Mutating a nanobody against a toxin

The target is a toxin, or possibly one domain of it: MEIHRSARKHGVADADILHAAERYVVAYSLDDDGPPWRELRLGPGGAGNLLEIVVLLLDDGTELIIHAMRMRSQYRDLLP

The starting binder is a nanobody of 126 residues: QVQLVESGGGLVQAGGSLRLSCAASGRKRPFPIMGWYRQAPGKQRELVAAILTSHGPDYGDFVKGRFTISRGNAKNTVYLQMNSLSVEDTAVYYCAAGEHVVIGLGGIREGSIDYWGQGTQVTVSS

Predicted structure:
Amino acid sequence: MEIHRSARKHGVADADILHAAERYVVAYSLDDDGPPWRELRLGPGGAGNLLEIVVLLLDDGTELIIHAMRMRSQYRDLLP
Amino acid sequence: QVQLVESGGGLVQAGGSLRLSCAASGRKRPFPIMGWYRQAPGKQRELVAAILTSHGPDYGDFVKGRFTISRGNAKNTVYLQMNSLSVEDTAVYYCAAGEHVVIGLGGIREGSIDYWGQGTQVTVSS
């Protein structure tokens, strides 16, 4: 799993991005038009703050994280 | 249309092993969740194993290390290796896939599953 520079623009540390992307509590497909495909993940960073993550799924199985920030309220209804 | 096709079920003696396979057709995109549920007569359907895009596998408590879920080279194929089978494992085993996943305090929510296979019978004789 790789982190694209665009995922760092909101100041989330790489370790927290990876923790949330691997330990998510929600994963949701964003589109069927691919490859590549976008997947939304909602999960905690290392300190427990919820993050929103977008992962790009490539046709070779590579996962590229293209977006990461503190979860916005618009995603609250997706949580358990 | 998404279709899930199971294979590998059958009759096995206690202590034996089976390998179940499931292939999904009708979708190129990897499912966020694929897995296996089982239902014995008179019981509720229960999670056996699930595998997520990059989240590690999740197993029902009764599995106790005896079963292993894995993905095939194509992300829309999953396997269940079942070892040390006992008569309590007798059930219909269903392949399952979902377009989203929600993980609650009790694990993966069954509401995350959008597609079910027809089921394959596993029978363990003593």
């Amino acid at each position: 799993m790789e982190i694209h520079r665009s995922a760092r623009k909101h100041g989330v540390a790489d370790a927290d991005i990876l923790h949330a992307a691997e330990r998510y509590v929600v994963a949701y497909s964003l589109d069927d038009d691919g490859p590549p495909w976008r997947e939304l993940r909602l999960g905690p960073g290392g300190a427990g703050n919820l993050l929103e993550i977008v992962v790009l799924l490539l046709d070779d199985g590579t996962e590229l994280i293209i977006h990461a920030m503190r979860m916005r309220s618009q995603y609250r209804d997706l949580l358990p | 249309q998404v279709q899930l096709v199971e294979s590998g079920g059958g009759l096995v003696q206690a202590g034996g092993s089976l390998r179940l396979s499931c292939a999904a057709s009708g979708r190129k995109r990897p499912f966020p969740i694929m897995g296996w549920y089982r239902q014995a007569p008179g019981k509720q359907r229960e999670l056996v194993a699930a595998i997520l895009t990059s989240h590690g596998p999740d197993y029902g408590d009764f599995v106790k290390g005896r079963f292993t879920i894995s993905r095939g080279n194509a992300k829309n194929t999953v396997y269940l290796q079942m070892n040390s089978l006992s008569v309590e494992d007798t059930a219909v085993y269903y392949c399952a896939a979902g377009e989203h996943v929600v993980i609650g305090l009790g694990g993966i929510r069954e509401g995350s599953i959008d597609y079910w296979g027809q089921g394959t019978q596993v029978t363990v004789s003593s």

Residues are numbered sequentially along each chain, not by an antibody convention. All structures and binding outcomes here are computational estimates, and none has been measured.

The site centres on a target strand running from V25 to S29. Binder CDR3 residues E99, V101 and I103 pair backbone to backbone with target S29, A27 and V25, while binder H100 and V102 rest against target Y28 and P80. CDR1 covers target W37 and forms salt bridges with target D32. In CDR2, T53 and S54 hydrogen-bond to target E39 and R41, respectively. Each round mutates the best design so far, called the incumbent.

Round 1. With S54N/I103F, the binder's predicted hold on the target loosens. Binder S54 had bonded to target R41, and binder I103 had lain against target V25. Both side chains grow, but the variant cannot be placed reliably, so the cause remains open.

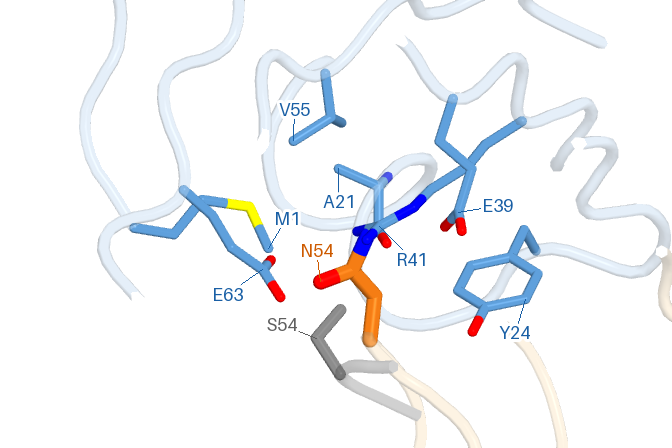
S54N is overlaid on the earlier pose near target Y24, E39 and R41, with the old side chain gray, the new one orange and target residues blue. Only one of the repeated predictions is pictured each time, with dashes for its possible hydrogen bonds; the text counts only contacts that most of the models share.

Round 2. Should F31L/P32V be made, recognition of the target is expected to improve greatly. Binder position 31 makes no lasting contact before or after. Binder P32 only grazed the target, whereas V32 settles against target A27 and S29. A small branched side chain plausibly fits this strand better, although L31 may help indirectly. Despite lost hydrogen bonds from the backbones of binder T53 and E99, this variant becomes the incumbent.

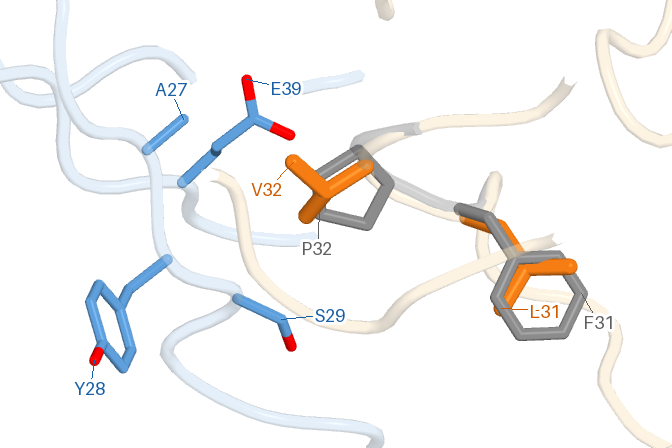
P32V and F31L are shown with target A27, Y28, S29 and E39.

Round 3. Carrying K28A/I103Y/R109A, the binder forms a modelled interaction far weaker than the incumbent's. Binder Y103 keeps the contacts with target V25, but A28 scarcely reaches target W37, and A109 gives up arginine's contact with target P80. Other contacts shift, and binder V32 leaves target S29. Lost packing or the added hydroxyl could be responsible.

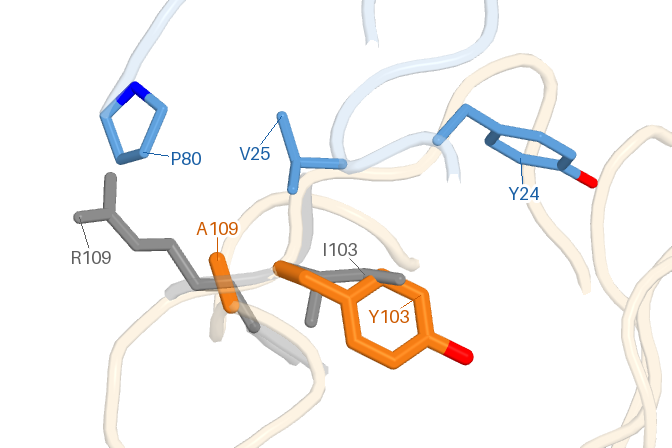
I103Y and R109A are shown with target Y24, V25 and P80.

Round 4. Consider K28I/V101L/V102M. Relative to the incumbent, predicted affinity is sharply lowered. The binder's two valines had met target A27 and P80, and no dependable arrangement emerges for their replacements. Valine favors an extended backbone, so longer residues without its β-branch may disturb the strand pairing.

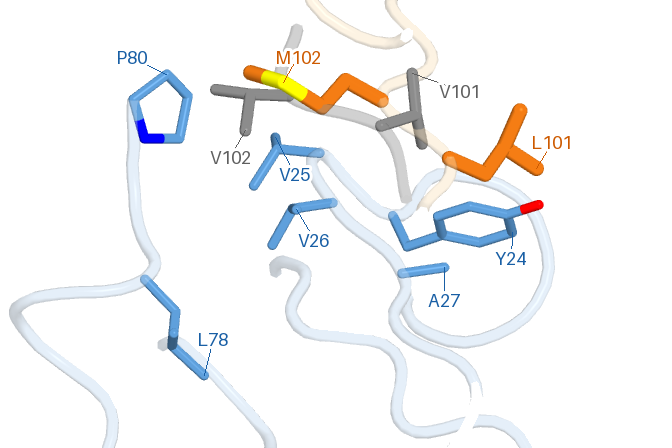
V101L and V102M are shown with target V26, A27 and P80.

Round 5. With S54A/E99D/I103F, the computed hold tightens. Binder A54 trades a hydrogen bond to target R41 for packing against target Y24, a ring that binder F103 also reaches while retaining target V25. Binder D99 preserves the backbone pairing. Elsewhere, binder T53 and H55 gain hydrogen bonds to target R41 and E22, and binder K75 forms a salt bridge with target D59. Burying the Y24 ring may help, but no mutation is isolated. All three are carried forward.

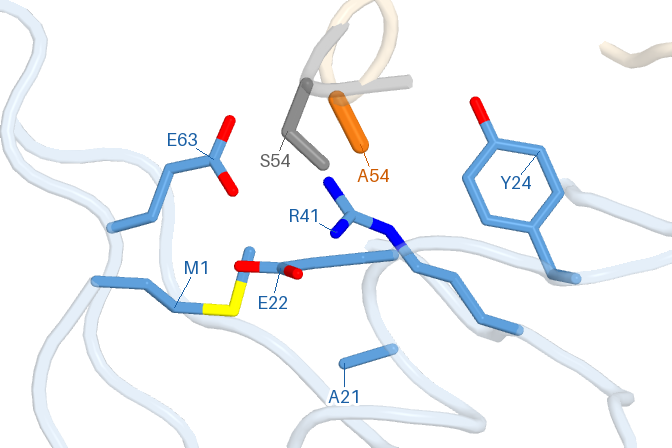
S54A is shown with target E22, Y24 and R41.

Round 6. Should D99E/F103N/R109W be made, recognition is predicted to deteriorate severely, and the new contacts cannot be assigned. Binder E99 served in earlier incumbents, so suspicion falls on polar N103, which removes the ring covering target Y24 and V25, or on bulky W109, which replaces the arginine beside target P80.

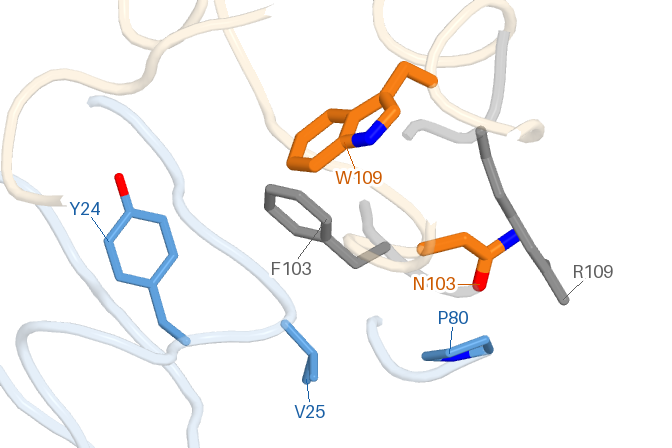
F103N and R109W are shown with target Y24, V25 and P80.

Round 7. Carrying A54N/H55G/H100I, the binder is expected to interact more weakly than the incumbent. Binder N54 takes over from H55 in bonding to the backbone of target E22, and binder I100 still touches target Y28. These local contacts explain little, although salt bridges to target D32 and D59 are lost farther away.

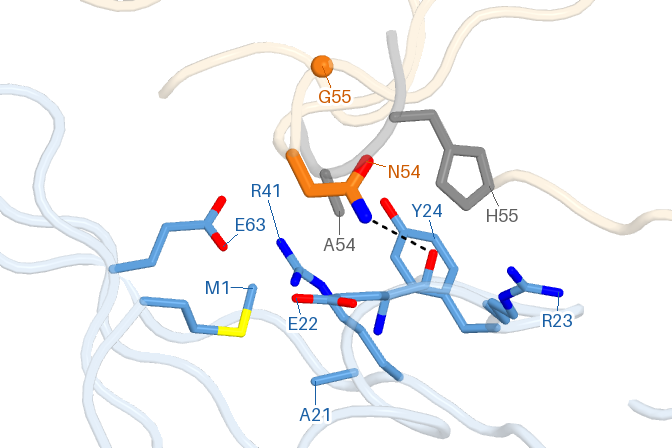
A54N and H55G are shown with target E22, R23 and Y24.

Round 8. Consider T53V/D99K. Computed affinity falls far below the incumbent's, with no trustworthy model of the complex. Valine matches the shape of binder T53 but lacks the hydroxyl for bonding to target E39 and R41. D99K also reverses a charge at the paired strand, so either mutation could account for the fall.

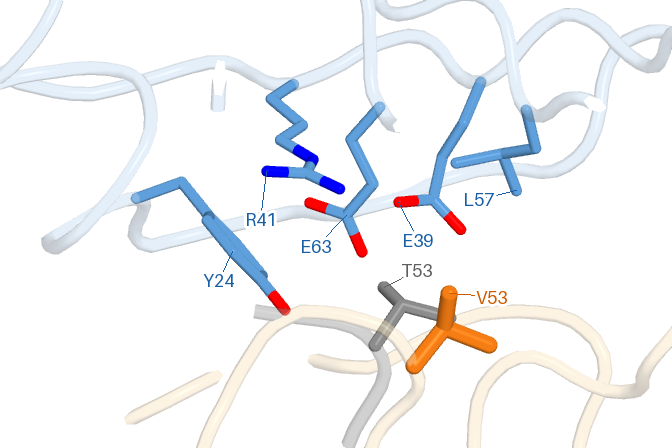
T53V is shown with target Y24, E39 and R41.

Round 9. With D99H/H100Y/V102F, the predicted hold loosens greatly. The original binder residues met target S29, Y28, V26 and P80. Larger rings may crowd this closely paired stretch, but the variant's placement is too uncertain to show it.

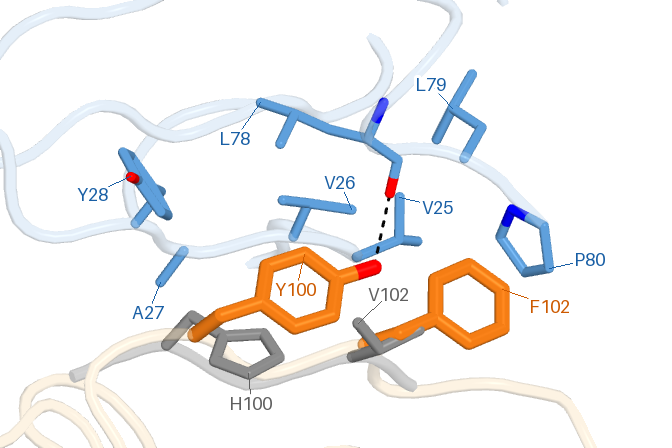
H100Y and V102F are shown with target V26, Y28 and P80.

Round 10. Should A54K/R109V be made, recognition is expected to continue essentially unaltered. Binder position 54 moves from target Y24 to M1 and E22, binder V109 loses target P80, and CDR1 rearranges its polar contacts. The lost contacts appear dispensable or compensated. The incumbent stays.

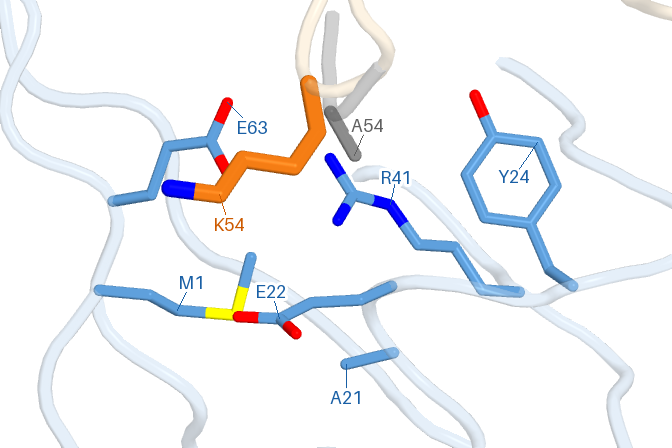
A54K is shown with target M1, E22 and Y24.

Round 11. Carrying H55G/H100I/R109I, the binder forms a predicted interaction much weaker than the incumbent's and finds no clear docking position. The replaced residues had touched target E22, Y28 and P80. Since position 109 tolerates valine in round 10, the pair shared with round 7, H55G/H100I, is the likelier cause.

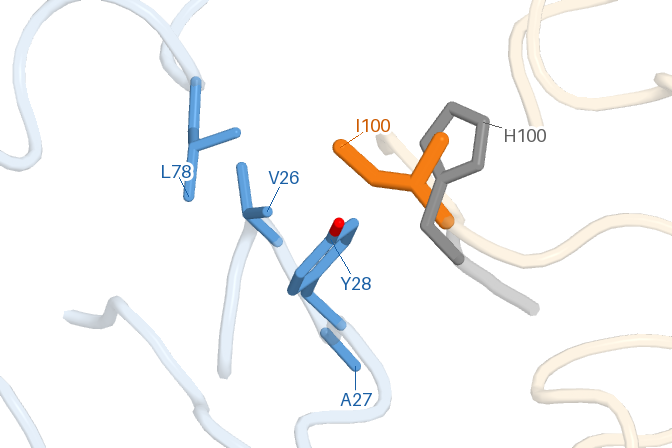
H100I is shown with target V26, A27 and Y28.

Round 12. Consider P30V/V101A. Relative to the incumbent, modelled affinity is greatly lowered. Binder P30 had leaned on target W37, and binder V101 had paired with target A27. The new geometry is unresolved, but losing a rigid proline and a strand-favoring valine could slacken both loops.

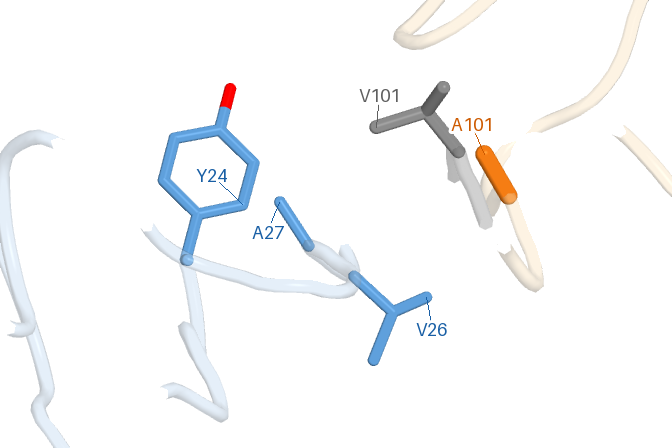
V101A is shown with target Y24, V26 and A27.

Round 13. With K28S/V32H, the computed hold loosens drastically, leaving no reliable contacts to inspect. Histidine may be too large or polar for the place binder V32 occupies against target A27 and S29. Serine at binder position 28 also lacks the long chain that lay on target W37.

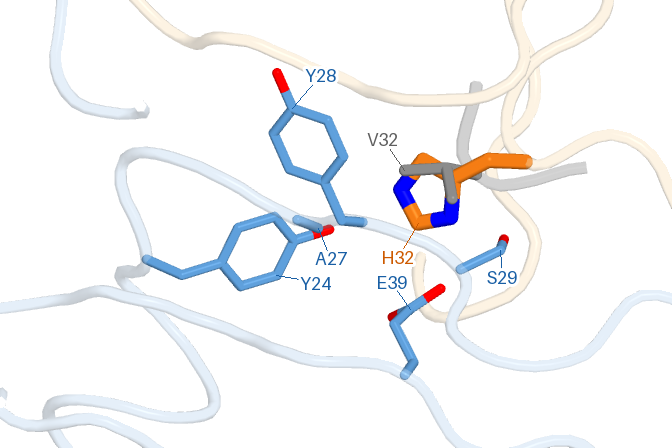
V32H is shown with target A27, S29 and E39.

Round 14. Should V101I/F103Y be made, recognition is predicted to deteriorate sharply. Both backbone bonds survive. Binder I101 adds packing against target Y24 and A27, while binder Y103 keeps target V25 but loses Y24. So small an exchange hardly explains the outcome, although Y103 also accompanies a large loss in round 3.

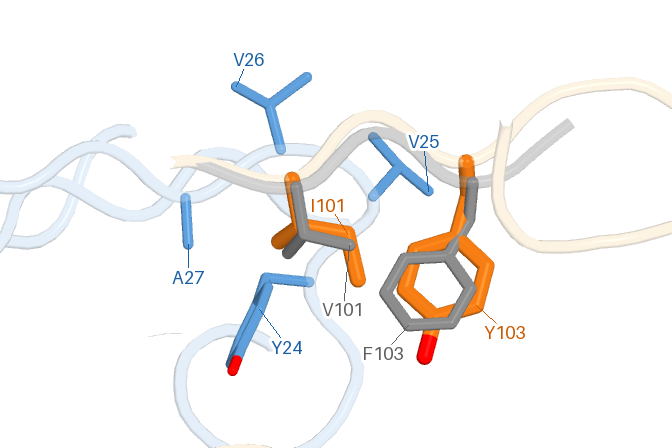
V101I and F103Y are shown with target Y24, V25 and A27.

Round 15. Carrying K28W/T53P/G104Y, the binder forms a modelled interaction stronger than the incumbent's. Binder P53 gives up threonine's hydrogen bonds to target E39 and R41, instead nestling against target Y24 and E39 and bonding to Y24 through its backbone. Binder Y104 reaches target P80, where glycine made no stable contact. Binder W28 leaves target W37, and other CDR1 contacts lapse. The new packing, perhaps with a stiffer CDR2, seems to outweigh these losses. All three mutations enter the incumbent.

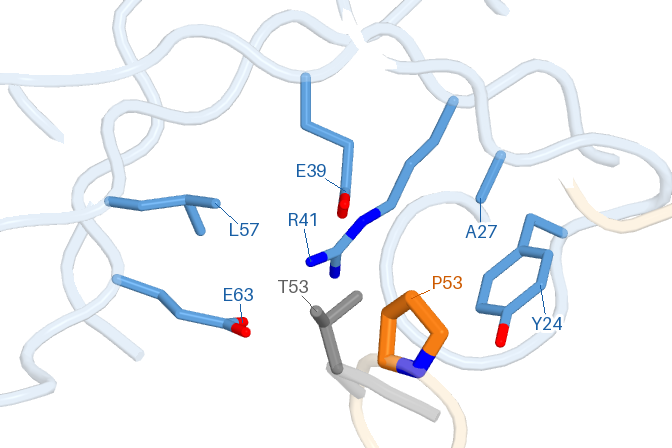
T53P is shown with target Y24, E39 and R41.

Round 16. Consider V32N/A54S/F103L. Expected affinity drops far below the incumbent's, and no convincing complex results. Binder V32 had met target A27 and S29, while binder A54 and F103 had packed against target E22 and Y24. Making two small side chains polar and removing a ring may erode that packing.

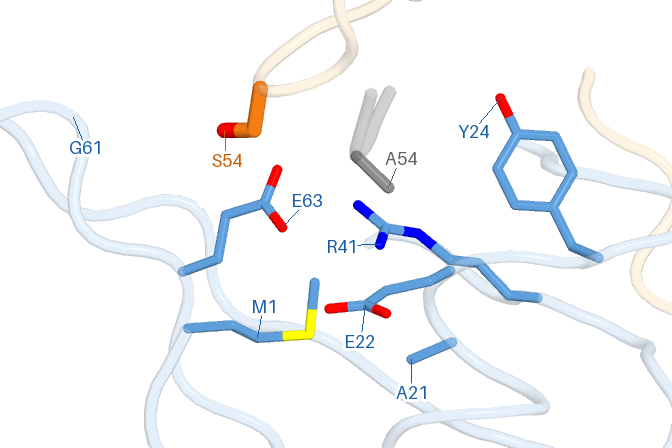
A54S is overlaid on the earlier pose near target E22, Y24 and R41.

Round 17. With P53T/H100I, the predicted hold loosens greatly, and the binder's position becomes uncertain. Threonine served at position 53 in earlier incumbents, which suggests that replacing binder H100 beside target Y28 adds to any cost of losing proline's fit against target Y24 and E39.

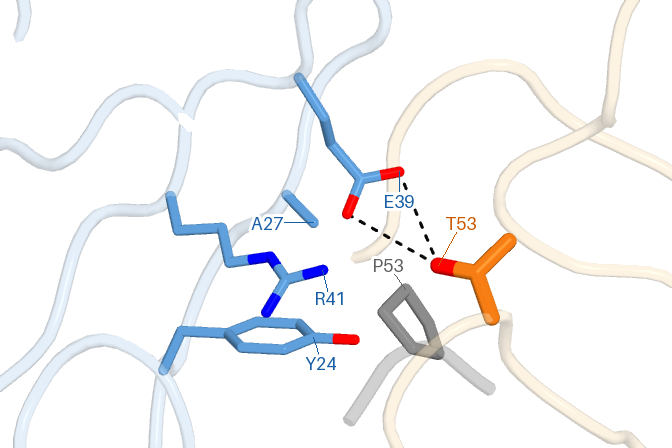
P53T is shown with target Y24, A27, E39 and R41.

Round 18. Should P53V/H100V be made, recognition is expected to deteriorate severely. The same contacts are at stake, again without a dependable structure. A branched aliphatic residue may substitute poorly for histidine against target Y28, but its effect cannot be separated from that of removing the proline.

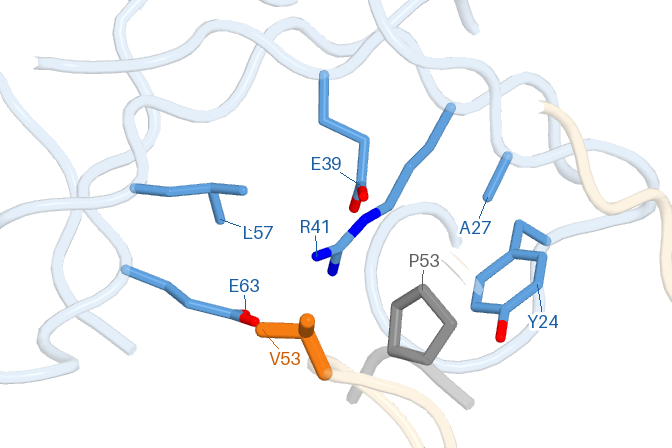
P53V is overlaid on the earlier pose near target Y24, E39 and R41.

The best design overall is the incumbent from round 15: QVQLVESGGGLVQAGGSLRLSCAASGRWRPLVIMGWYRQAPGKQRELVAAILPAHGPDYGDFVKGRFTISRGNAKNTVYLQMNSLSVEDTAVYYCAAGDHVVFYLGGIREGSIDYWGQGTQVTVSS

It carries K28W/F31L/P32V/T53P/S54A/E99D/I103F/G104Y and is predicted to bind far better than the starting nanobody, with moderate confidence in the modelled interface.

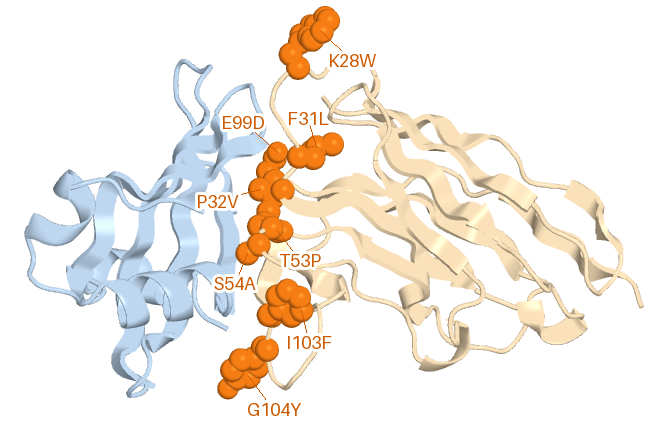
The final complex shows the target in pale blue and the binder in pale orange, with side chains that differ from the start as orange spheres.

Against this target, the predictions favor a CDR3 that pairs through binder positions 99, 101 and 103 with the backbone of target S29, A27 and V25. The preferred side chains are an acidic residue at 99, histidine at 100 against target Y28, valines at 101 and 102, phenylalanine at 103 against target Y24, and tyrosine at 104 against target P80. Around this strand they favor compact nonpolar residues: binder V32 on target A27 and S29, binder P53 on target Y24 and E39, and alanine at binder position 54, where lysine also appears tolerable. Binder R29 and P30 cover target W37, with the arginine complementing acidic target D31 and D32.

The predictions disfavor variants that replace binder H100, resize V101 or V102, or put polar residues at 32, as well as those with tyrosine, asparagine or leucine at 103. Because every round combines mutations, each preference for a single position remains an inference.